A tyrosine on a target helix, surrounded by charged side chains, was the most distinctive residue of this site. The target was a GGDEF domain-containing protein from Halomonas, possibly just one domain of it, and the binder was a 63-residue minibinder.

Target: MLDINDQIAQETHLRELTGTDDLTGLANRRRLNERLKEEMSRARRHRHPLTLILLDIDHFKRINDTWGHLAGDQVLQAIGRLCLDTLRQEDVVARLGGEEFALVLPLTQLSEGQQLAERIRQCIETHDFGLGESVITASLGVAECRPDDDAETLLDRADRGLYAAKRSGRNRVISDE

Starting binder: PLFPPLDLDPDDDEDVIVAVATEFDRLSEEGPPEIRRRAREFRKLLRYNRTKESAVALWRALQ

Structure prediction before any mutation:
């Protein structure tokens, strides 16, 4: 009575419940939202700084169109690894979907988050993804949690920085103060 | 028109999306009071459907 389609659907549902992105092994959007709310609650209770980084790969559609989706998937995996290698154990790295990543940084002020984002940006720019002479870059938005933020407003502020980075020439870090 | 025209060059879908998103961000803060809330709402909608078609449609709807 086992059906391959039923087994695949059950496994997909279980992965969503566990909060893990299949391609990269990072937290998925659901897990990120849970962890972001938890860390914001902790930061408010203990009066600790908390910073959010949003990262988007520049021209990712062009990578897929030129090199195929397997190459695009490999780029996503490599960027996930670069983020993990840069971060502390208490930090959260997630892939929100497509080419967008989020980093939740407890106990981190805006200036520290900006420095980390810039280090990640440089790591991506200089990394050899094995795609000929192509250079891959990312745009990043950074926001430090304010006392009156909720998860949605903090995400909105980081996203404003992200899109300001894209608008001003990409391959850069912009924070929303 | 209430807003300056955007350059909606169809040659680069992402550039259109970025231009519209950043204009919604500007209007949310600096735009006419009657438009600010809608600009914030449309910015959120664009975040969750990032296509040129959505960007153009939302921009026209705000006009």
């Amino acid at each position: 009575m086992l059906d391959i389609n039923d087994q695949i659907a059950q496994e997909t549902h279980l992965r969503e419940l566990t909060g893990t992105d299949d391609l990269t092994g990072l937290a998925n959007r659901r897990r990120l939202n849970e962890r972001l709310k938890e860390e914001m609650s902790r930061a408010r209770r203990h009066r600790h700084p908390l910073t959010l980084i949003l990262l988007d790969i520049d021209h990712f559609k062009r990578i897929n169109d030129t090199w195929g989706h397997l190459a695009g998937d490999q780029v996503l995996q490599a960027i996930g690894r670069l983020c993990l290698d840069t971060l502390r154990q208490e930090d959260v790295v997630a892939r929100l979907g497509g080419e967008e990543f989020a980093l939740v940084l407890p106990l981190t002020q805006l200036s520290e988050g900006q420095q980390l984002a810039e280090r990640i940006r440089q790591c991506i720019e200089t990394h050899d993804f094995g795609l000929g002479e192509s250079v891959i870059t990312a745009s990043l938005g950074v926001a430090e949690c304010r006392p009156d933020d909720d998860a949605e407003t903090l995400l909105d502020r980081a996203d404003r920085g992200l899109y300001a980075a894209k608008r001003s020439g990409r391959n850069r870090v912009i924070s929303d103060e | 028109p209430l807003f300056p025209p955007l350059d909606l060059d169809p040659d680069d879908d992402e550039d259109v999306i970025v231009a519209v998103a950043t204009e919604f961000d500007r209007l949310s803060e600096e735009g006419p009071p009657e438009i600010r809330r809608r600009a914030r709402e449309f910015r959120k909608l664009l975040r969750y459907n990032r296509t040129k078609e959505s960007a153009v449609a939302l921009w026209r709807a705000l006009q």

All structures and effects on binding were computed rather than measured, and may be mistaken.

The binder's first helix lay against the target's Tyr163 and the basic Arg160, Lys166, Arg167 and Arg170. Its second helix and the following loop faced the acidic Asp56, Glu100, Asp156 and Asp159. Each variant was built on, and compared with, the best design so far, called the template. Mutations always refer to the binder.

## Variant 1: Asp25Leu

Asp25, in the first helix, rested against the target's Arg160. The binder was changed by Asp25Leu, and what followed for predicted binding was impairment. Leucine still touched Arg160, but removing a negative charge beside an arginine was probably unfavorable.

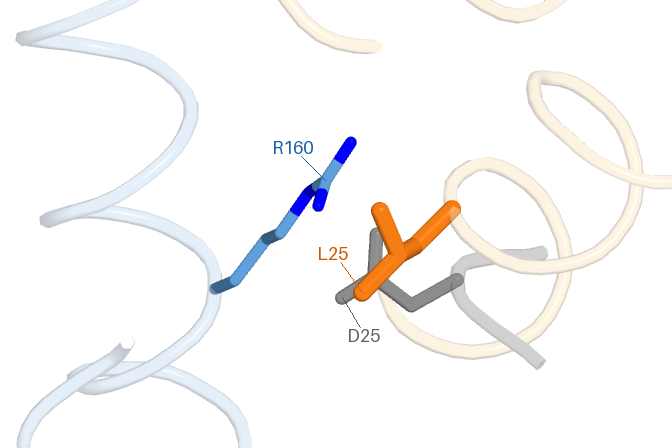
Asp25Leu beside Arg160, with the old side chain in gray, the new one in orange and target residues in blue. The close-ups each come from a single predicted structure, whose polar contacts are dashed; the description keeps to bonds found in a majority of the models.

## Variant 2: Arg47Asn + Tyr48Trp

In the second helix, Arg47 formed salt bridges with the target's Glu100 and Asp159, while Tyr48 grazed its Arg29 and Glu152. The model suggested that Arg47Asn + Tyr48Trp left affinity far lower than before. No reliable binding arrangement emerged. Losing the arginine's charge was a plausible cause, though the tryptophan could have contributed.

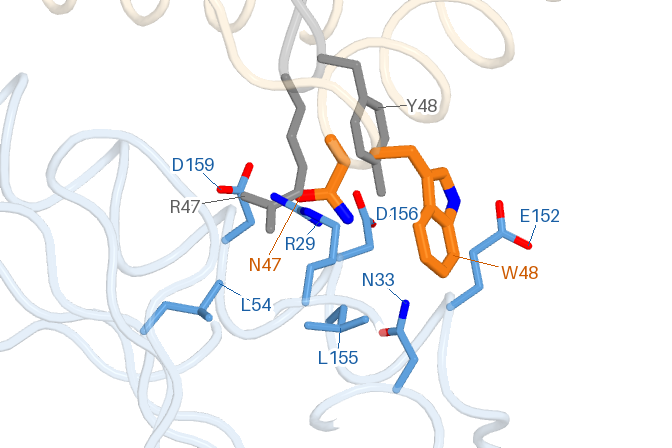
Arg47Asn + Tyr48Trp near the target's Arg29, Glu152, Asp156 and Asp159.

## Variant 3: Asp25Glu

This mutation lengthened the acid lying against the target's Arg160. Predicted affinity after Asp25Glu: reduced. Glutamate kept that contact and reached Arg167 for a salt bridge, but the binder's Glu14 now sat near the like-charged Asp58 of the target. Since leucine and glutamate both caused this, the position seemed to suit a short acid.

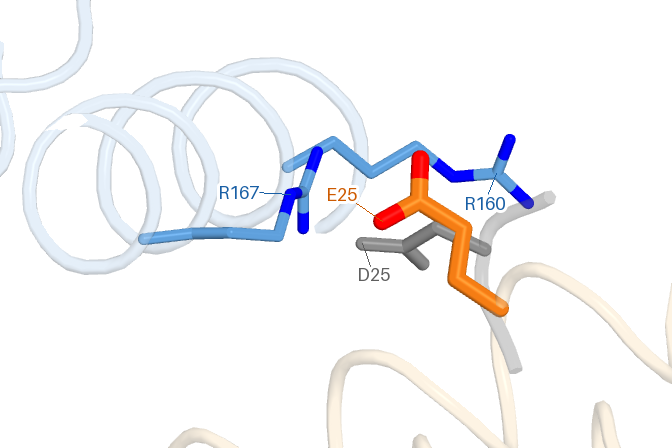
Asp25Glu with the target's Arg160 and Arg167.

## Variant 4: Asp12Glu

Asp12, in a loop before the first helix, only brushed the target's Arg62. Changing the binder by Asp12Glu had essentially no net effect on predicted binding. Glutamate formed a salt bridge with Arg62 and a hydrogen bond to His59. Such exposed bonds may have gained little over contact with water.

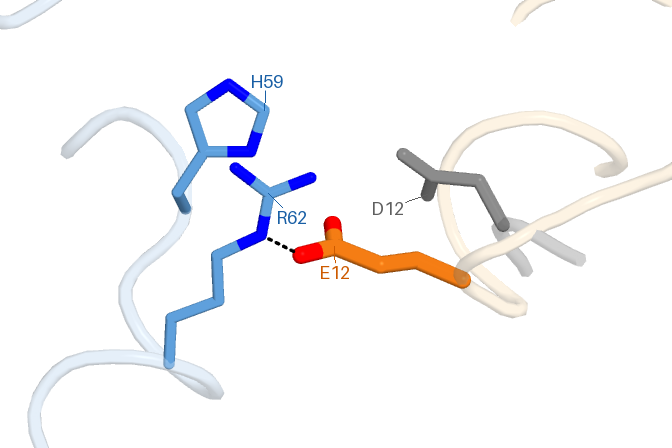
Asp12Glu with the target's His59 and Arg62.

## Variant 5: Glu29Asp

Glu29, in the first helix, formed a salt bridge with the target's Arg160. The model suggested that Glu29Asp left affinity higher than before, and this variant became the template. Aspartate kept the same bridge, so the contacts did not explain the gain. A shorter side chain may have lost less freedom on binding.

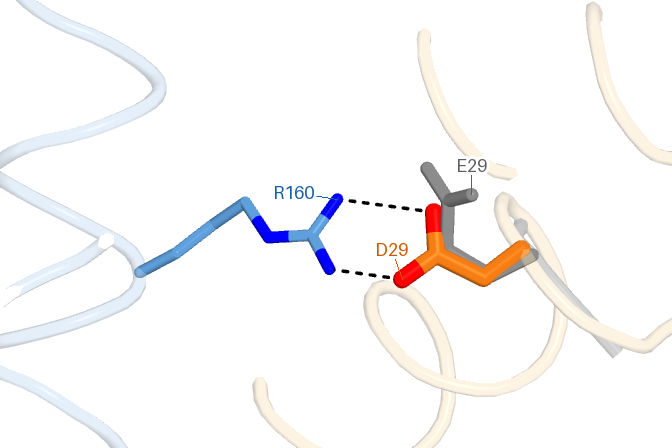
Glu29Asp beside the target's Arg160.

## Variant 6: Val18Phe

Val18, in the first helix, nestled among the target's Tyr163, Lys166 and Arg167. Predicted affinity after Val18Phe: greatly reduced. The binder could not be placed with confidence, probably because the ring was too large for the space valine had filled.

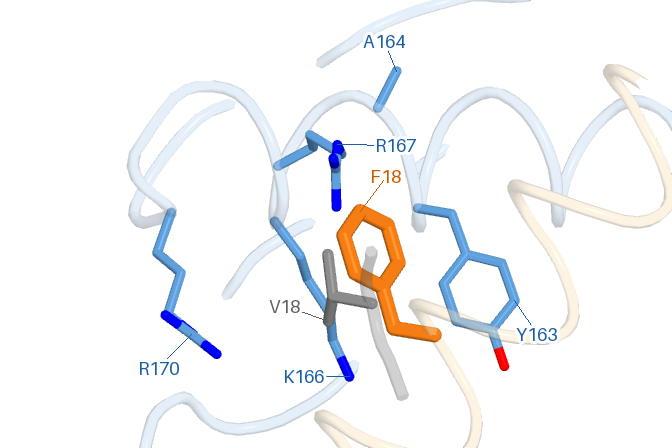
Val18Phe near the target's Tyr163, Lys166 and Arg167.

## Variant 7: Ser54Ala

Ser54, in the third helix, had no lasting contact with the target. The binder was changed by Ser54Ala, and what followed for predicted binding was enhancement. Alanine made no lasting contact either, but it favors helices and may have steadied the fold. The template now carried Glu29Asp + Ser54Ala.

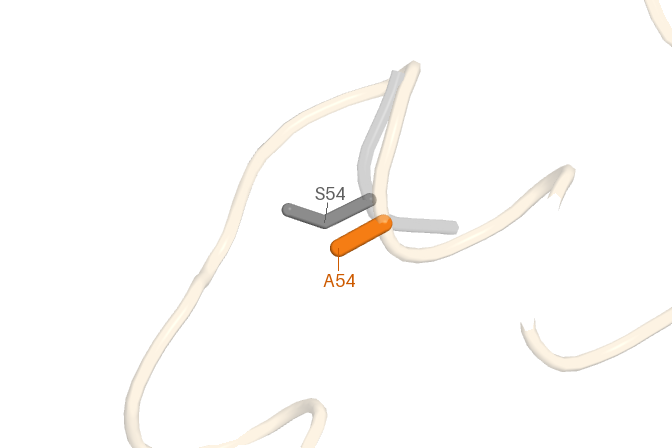
Ser54Ala, with no target residue close enough to be drawn.

## Variant 8: Arg47Ala

Here Arg47, the partner of the target's Glu100 and Asp159, was mutated alone. The model suggested that Arg47Ala left affinity far lower than before. No dependable complex was found, which implied that the long, positive side chain anchored the binder in this acidic patch.

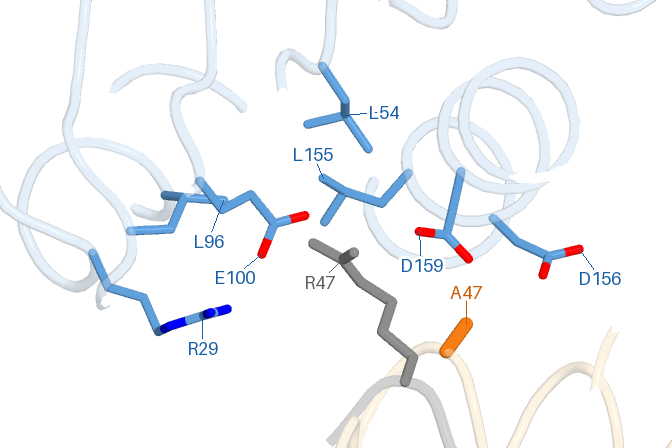
Arg47Ala near the target's Glu100, Leu155, Asp156 and Asp159.

## Variant 9: Val18Leu + Asp29Arg

Val18 sat against the target's Tyr163, Lys166 and Arg167, and Asp29 paired with its Arg160. Predicted affinity after Val18Leu + Asp29Arg: sharply reduced. The binder shifted, with Leu18 touching Asp159, Leu162, Tyr163 and Lys166, and its Glu14 losing the bridges to Lys166 and Arg170. The new arginine faced the like-charged Arg160. Extra bulk, repulsion or both could have been responsible.

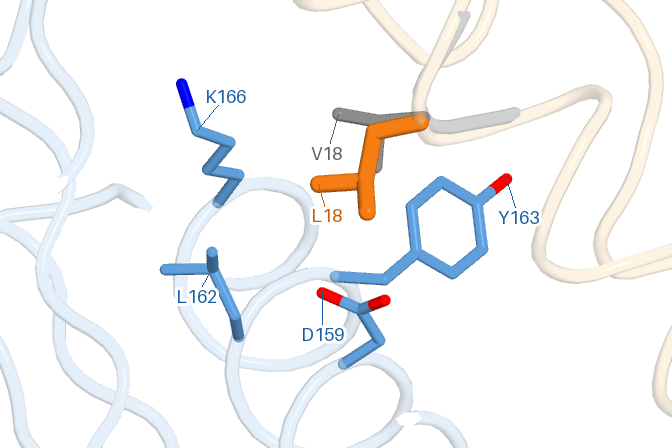
Val18Leu with the target's Asp159, Leu162, Tyr163 and Lys166, the old binder laid onto the new pose.

## Variant 10: Ala21Tyr + Arg50Ala

Ala21 in the first helix and Arg50 in the loop after the second both touched the target's Tyr163, and Arg50 also bridged to Asp56, Glu100 and Asp159. Changing the binder by Ala21Tyr + Arg50Ala impaired predicted binding. Tyr21 lay against Arg160 and Tyr163 and hydrogen-bonded to Asp159, while Ala50 had no stable contact. The lost salt bridges may have outweighed the new contacts, but neither mutation was tested alone.

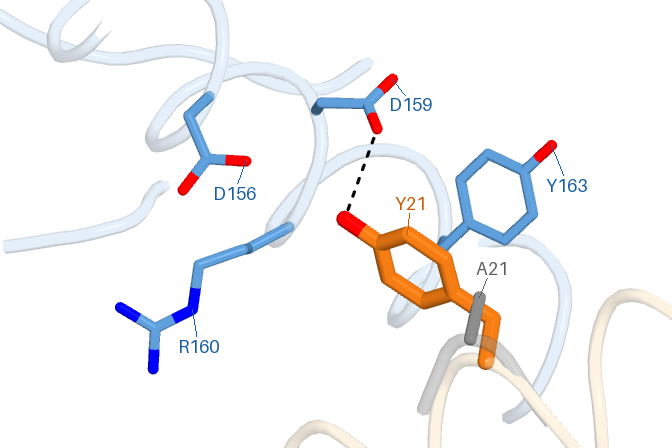
Ala21Tyr with the target's Asp156, Asp159, Arg160 and Tyr163.

## Variant 11: Thr22Asp

Thr22, in the first helix, leaned on the target's Tyr163 and Arg167. The model suggested that Thr22Asp left affinity much lower than before. Aspartate gained a salt bridge with Arg167 but no longer touched Tyr163. Stripping water from a charge in this snug spot probably cost more than the bridge returned.

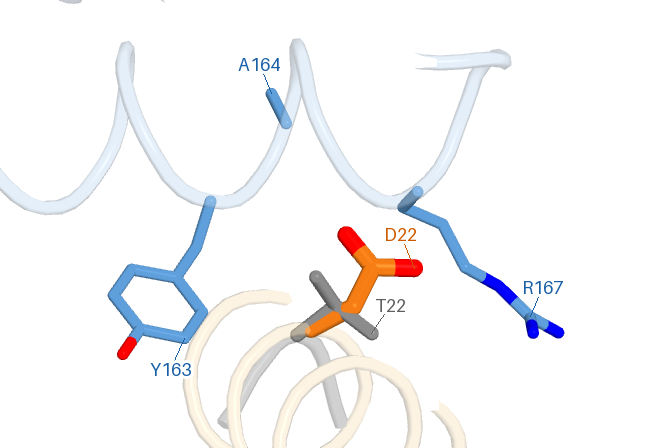
Thr22Asp near the target's Tyr163, Ala164 and Arg167.

## Variant 12: Arg47Glu

This mutation reversed the charge that paired with the target's Glu100 and Asp159. Predicted affinity after Arg47Glu: greatly reduced. As with asparagine and alanine, no credible placement resulted. Glutamate gave up the salt bridges and was presumably also repelled by the surrounding acids.

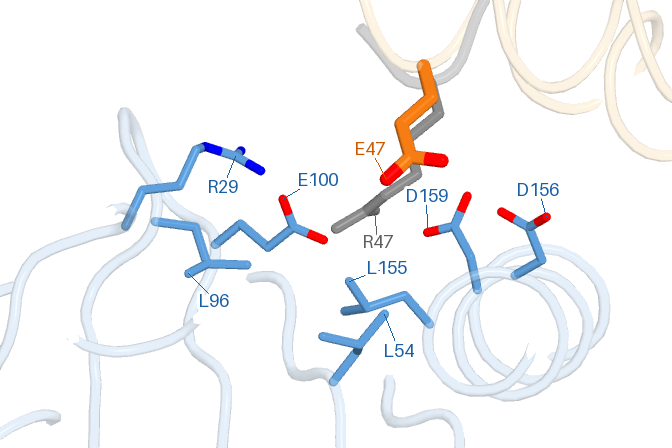
Arg47Glu near the target's Glu100, Asp156 and Asp159, the variant laid onto the earlier design's pose.

## Variant 13: Ala19Gln

Ala19, in the first helix, made only glancing contact with the target's Arg167. The binder was changed by Ala19Gln, with no appreciable net effect on predicted binding. Glutamine's contact was just as faint, suggesting that this position pointed mostly into solvent.

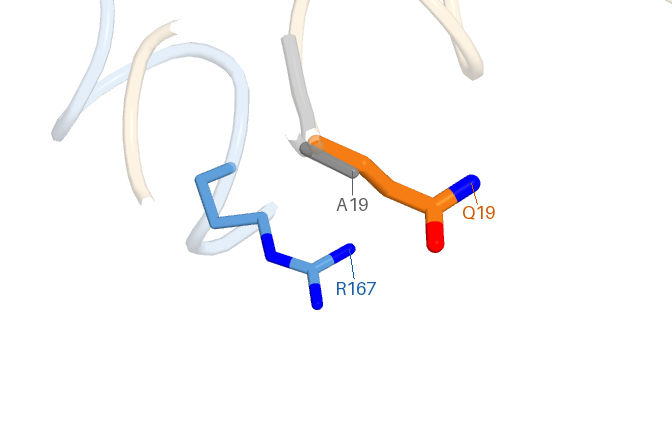
Ala19Gln beside the target's Arg167.

## Variant 14: Asp25Glu + Lys44Arg

Asp25 touched the target's Arg160, while Lys44, in the second helix, lay against Glu152 and Asp156 and bridged to the former. The model suggested that Asp25Glu + Lys44Arg left affinity far lower than before. Glu25 paired with Arg160 and Arg167, but Arg44 scarcely reached Glu152, and the binder's Arg47 lost its bridge to Glu100. Asp25Glu had been unfavorable alone and probably contributed, leaving the arginine's share unclear.

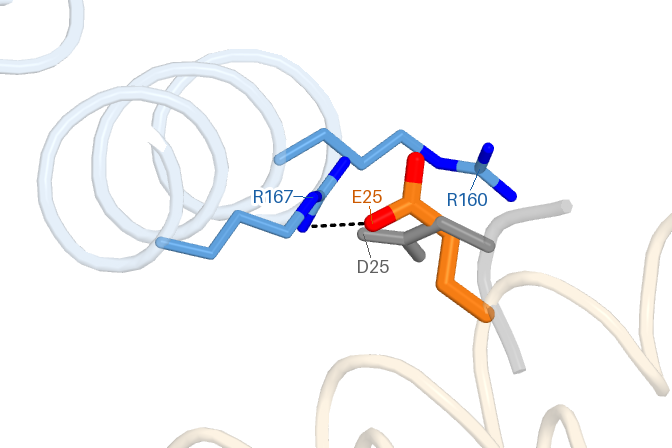
Asp25Glu with the target's Arg160 and Arg167.

## Variant 15: Ala21Asp + Asp25Glu

Ala21 rested on the target's Tyr163, and Asp25 on its Arg160. Predicted affinity after Ala21Asp + Asp25Glu: steeply reduced. The model settled on no trustworthy complex. A charge pressed against the aromatic ring may have compounded the cost of the longer acid.

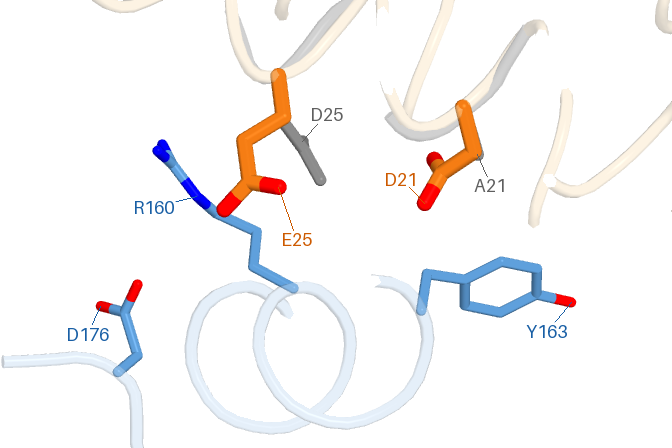
Ala21Asp + Asp25Glu near the target's Arg160, Tyr163 and Asp176, the variant laid onto the earlier design's pose.

## Variant 16: Lys44Tyr + Tyr48Asp

Lys44 contacted the target's Glu152 and Asp156, and Tyr48 skimmed its Arg29. The binder was changed by Lys44Tyr + Tyr48Asp, and what followed for predicted binding was severe impairment. Tyr44 hardly met Glu152, Asp48 held no contact, and the binder moved, breaking its Glu14 bridges to Lys166 and Arg170. Together the mutations made the helix more negative, which probably suited the acidic patch poorly.

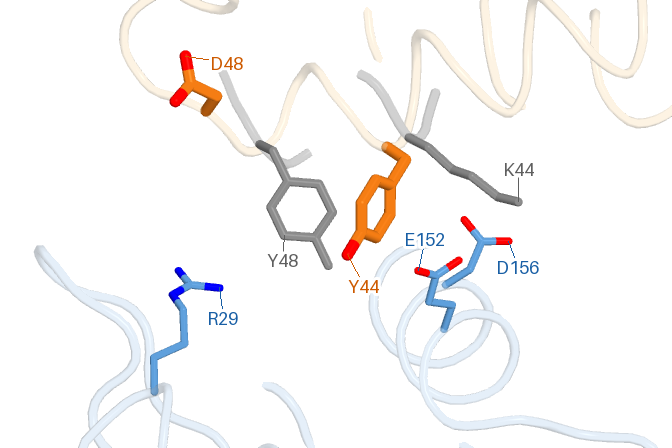
Lys44Tyr + Tyr48Asp near the target's Arg29, Glu152 and Asp156.

## Variant 17: Lys44His

This time Lys44, bridged to the target's Glu152, was replaced alone. The model suggested that Lys44His left affinity about where it was. Histidine lay against Glu152 and hydrogen-bonded to Asp156, so a suitable polar contact apparently could stand in for the salt bridge.

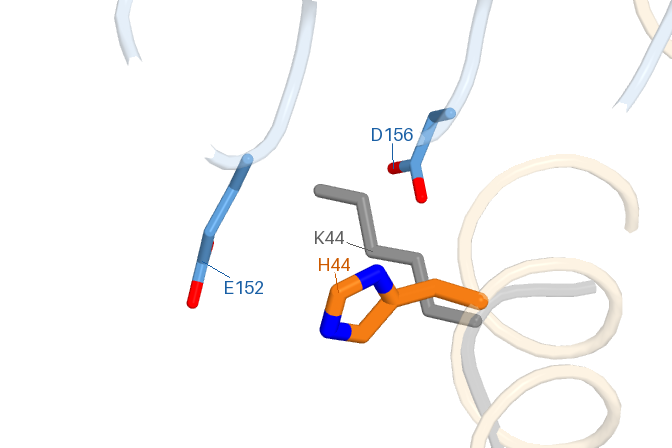
Lys44His with the target's Glu152 and Asp156.

## Variant 18: Lys44Arg + Arg50Lys

Lys44 paired with the target's Glu152, while Arg50 touched its Tyr163 and bridged to Asp56, Glu100 and Asp159. Predicted affinity after Lys44Arg + Arg50Lys: improved. Arg44 touched Glu152 and bridged to Asp156, and Lys50 kept Glu100, Asp159 and Tyr163. The binder's Arg47 traded its bridges with Glu100 and Asp159 for one with Glu152 and a contact with Leu155. The positive charges may have been better distributed over the acids, though neither mutation could be credited alone. Both were kept.

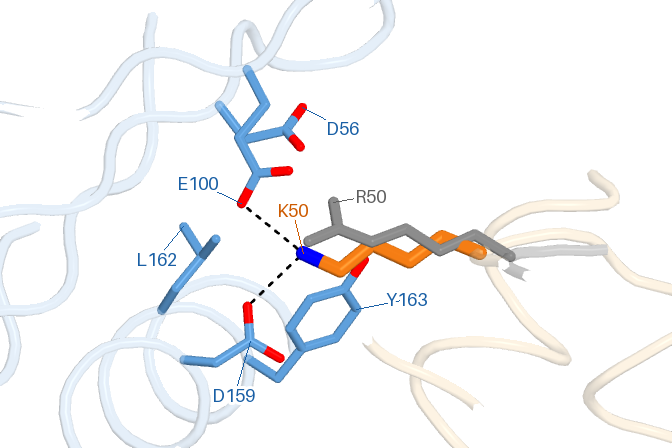
Arg50Lys with the target's Asp56, Glu100, Asp159, Leu162 and Tyr163.

## What the target wanted

The best design carried Glu29Asp + Lys44Arg + Arg50Lys + Ser54Ala. It had a confidently modelled interface and was predicted to bind far better than the starting binder.

Final binder: PLFPPLDLDPDDDEDVIVAVATEFDRLSDEGPPEIRRRAREFRRLLRYNKTKEAAVALWRALQ

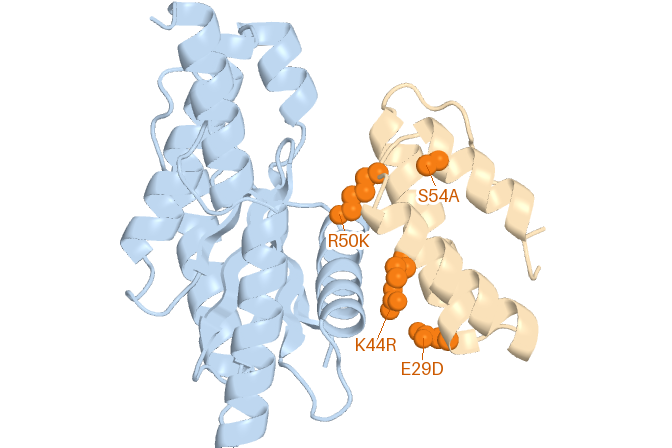
The final complex, with the target in pale blue, the binder in pale orange and side chains that differ from the start as orange spheres.

Around the target's Tyr163 and Arg167, the predictions favored compact, uncharged side chains on the binder: Val18, Ala21 and Thr22, with Ile17 alongside. Acids belonged at the flanks, with Asp25 and Asp29 facing the target's Arg160. Glu14 and Asp15, never mutated, paired with its Arg170.

Against the target's acidic patch, the predictions favored positive charge, above all the binder's Arg47, supported by the untested Arg43 and the combination of Arg44 and Lys50. Histidine was tolerated at 44, as were the changes at 12 and 19, and alanine was preferred to serine at 54, away from the interface.

The predictions argued against replacing Arg47, adding bulk at 18, placing an acid at 22 or lengthening Asp25. Less certainly, since they came in pairs, they disfavored an acid at 21 or 48, arginine at 29 and loss of the charge at 50. A new salt bridge alone was no assurance of better predicted binding.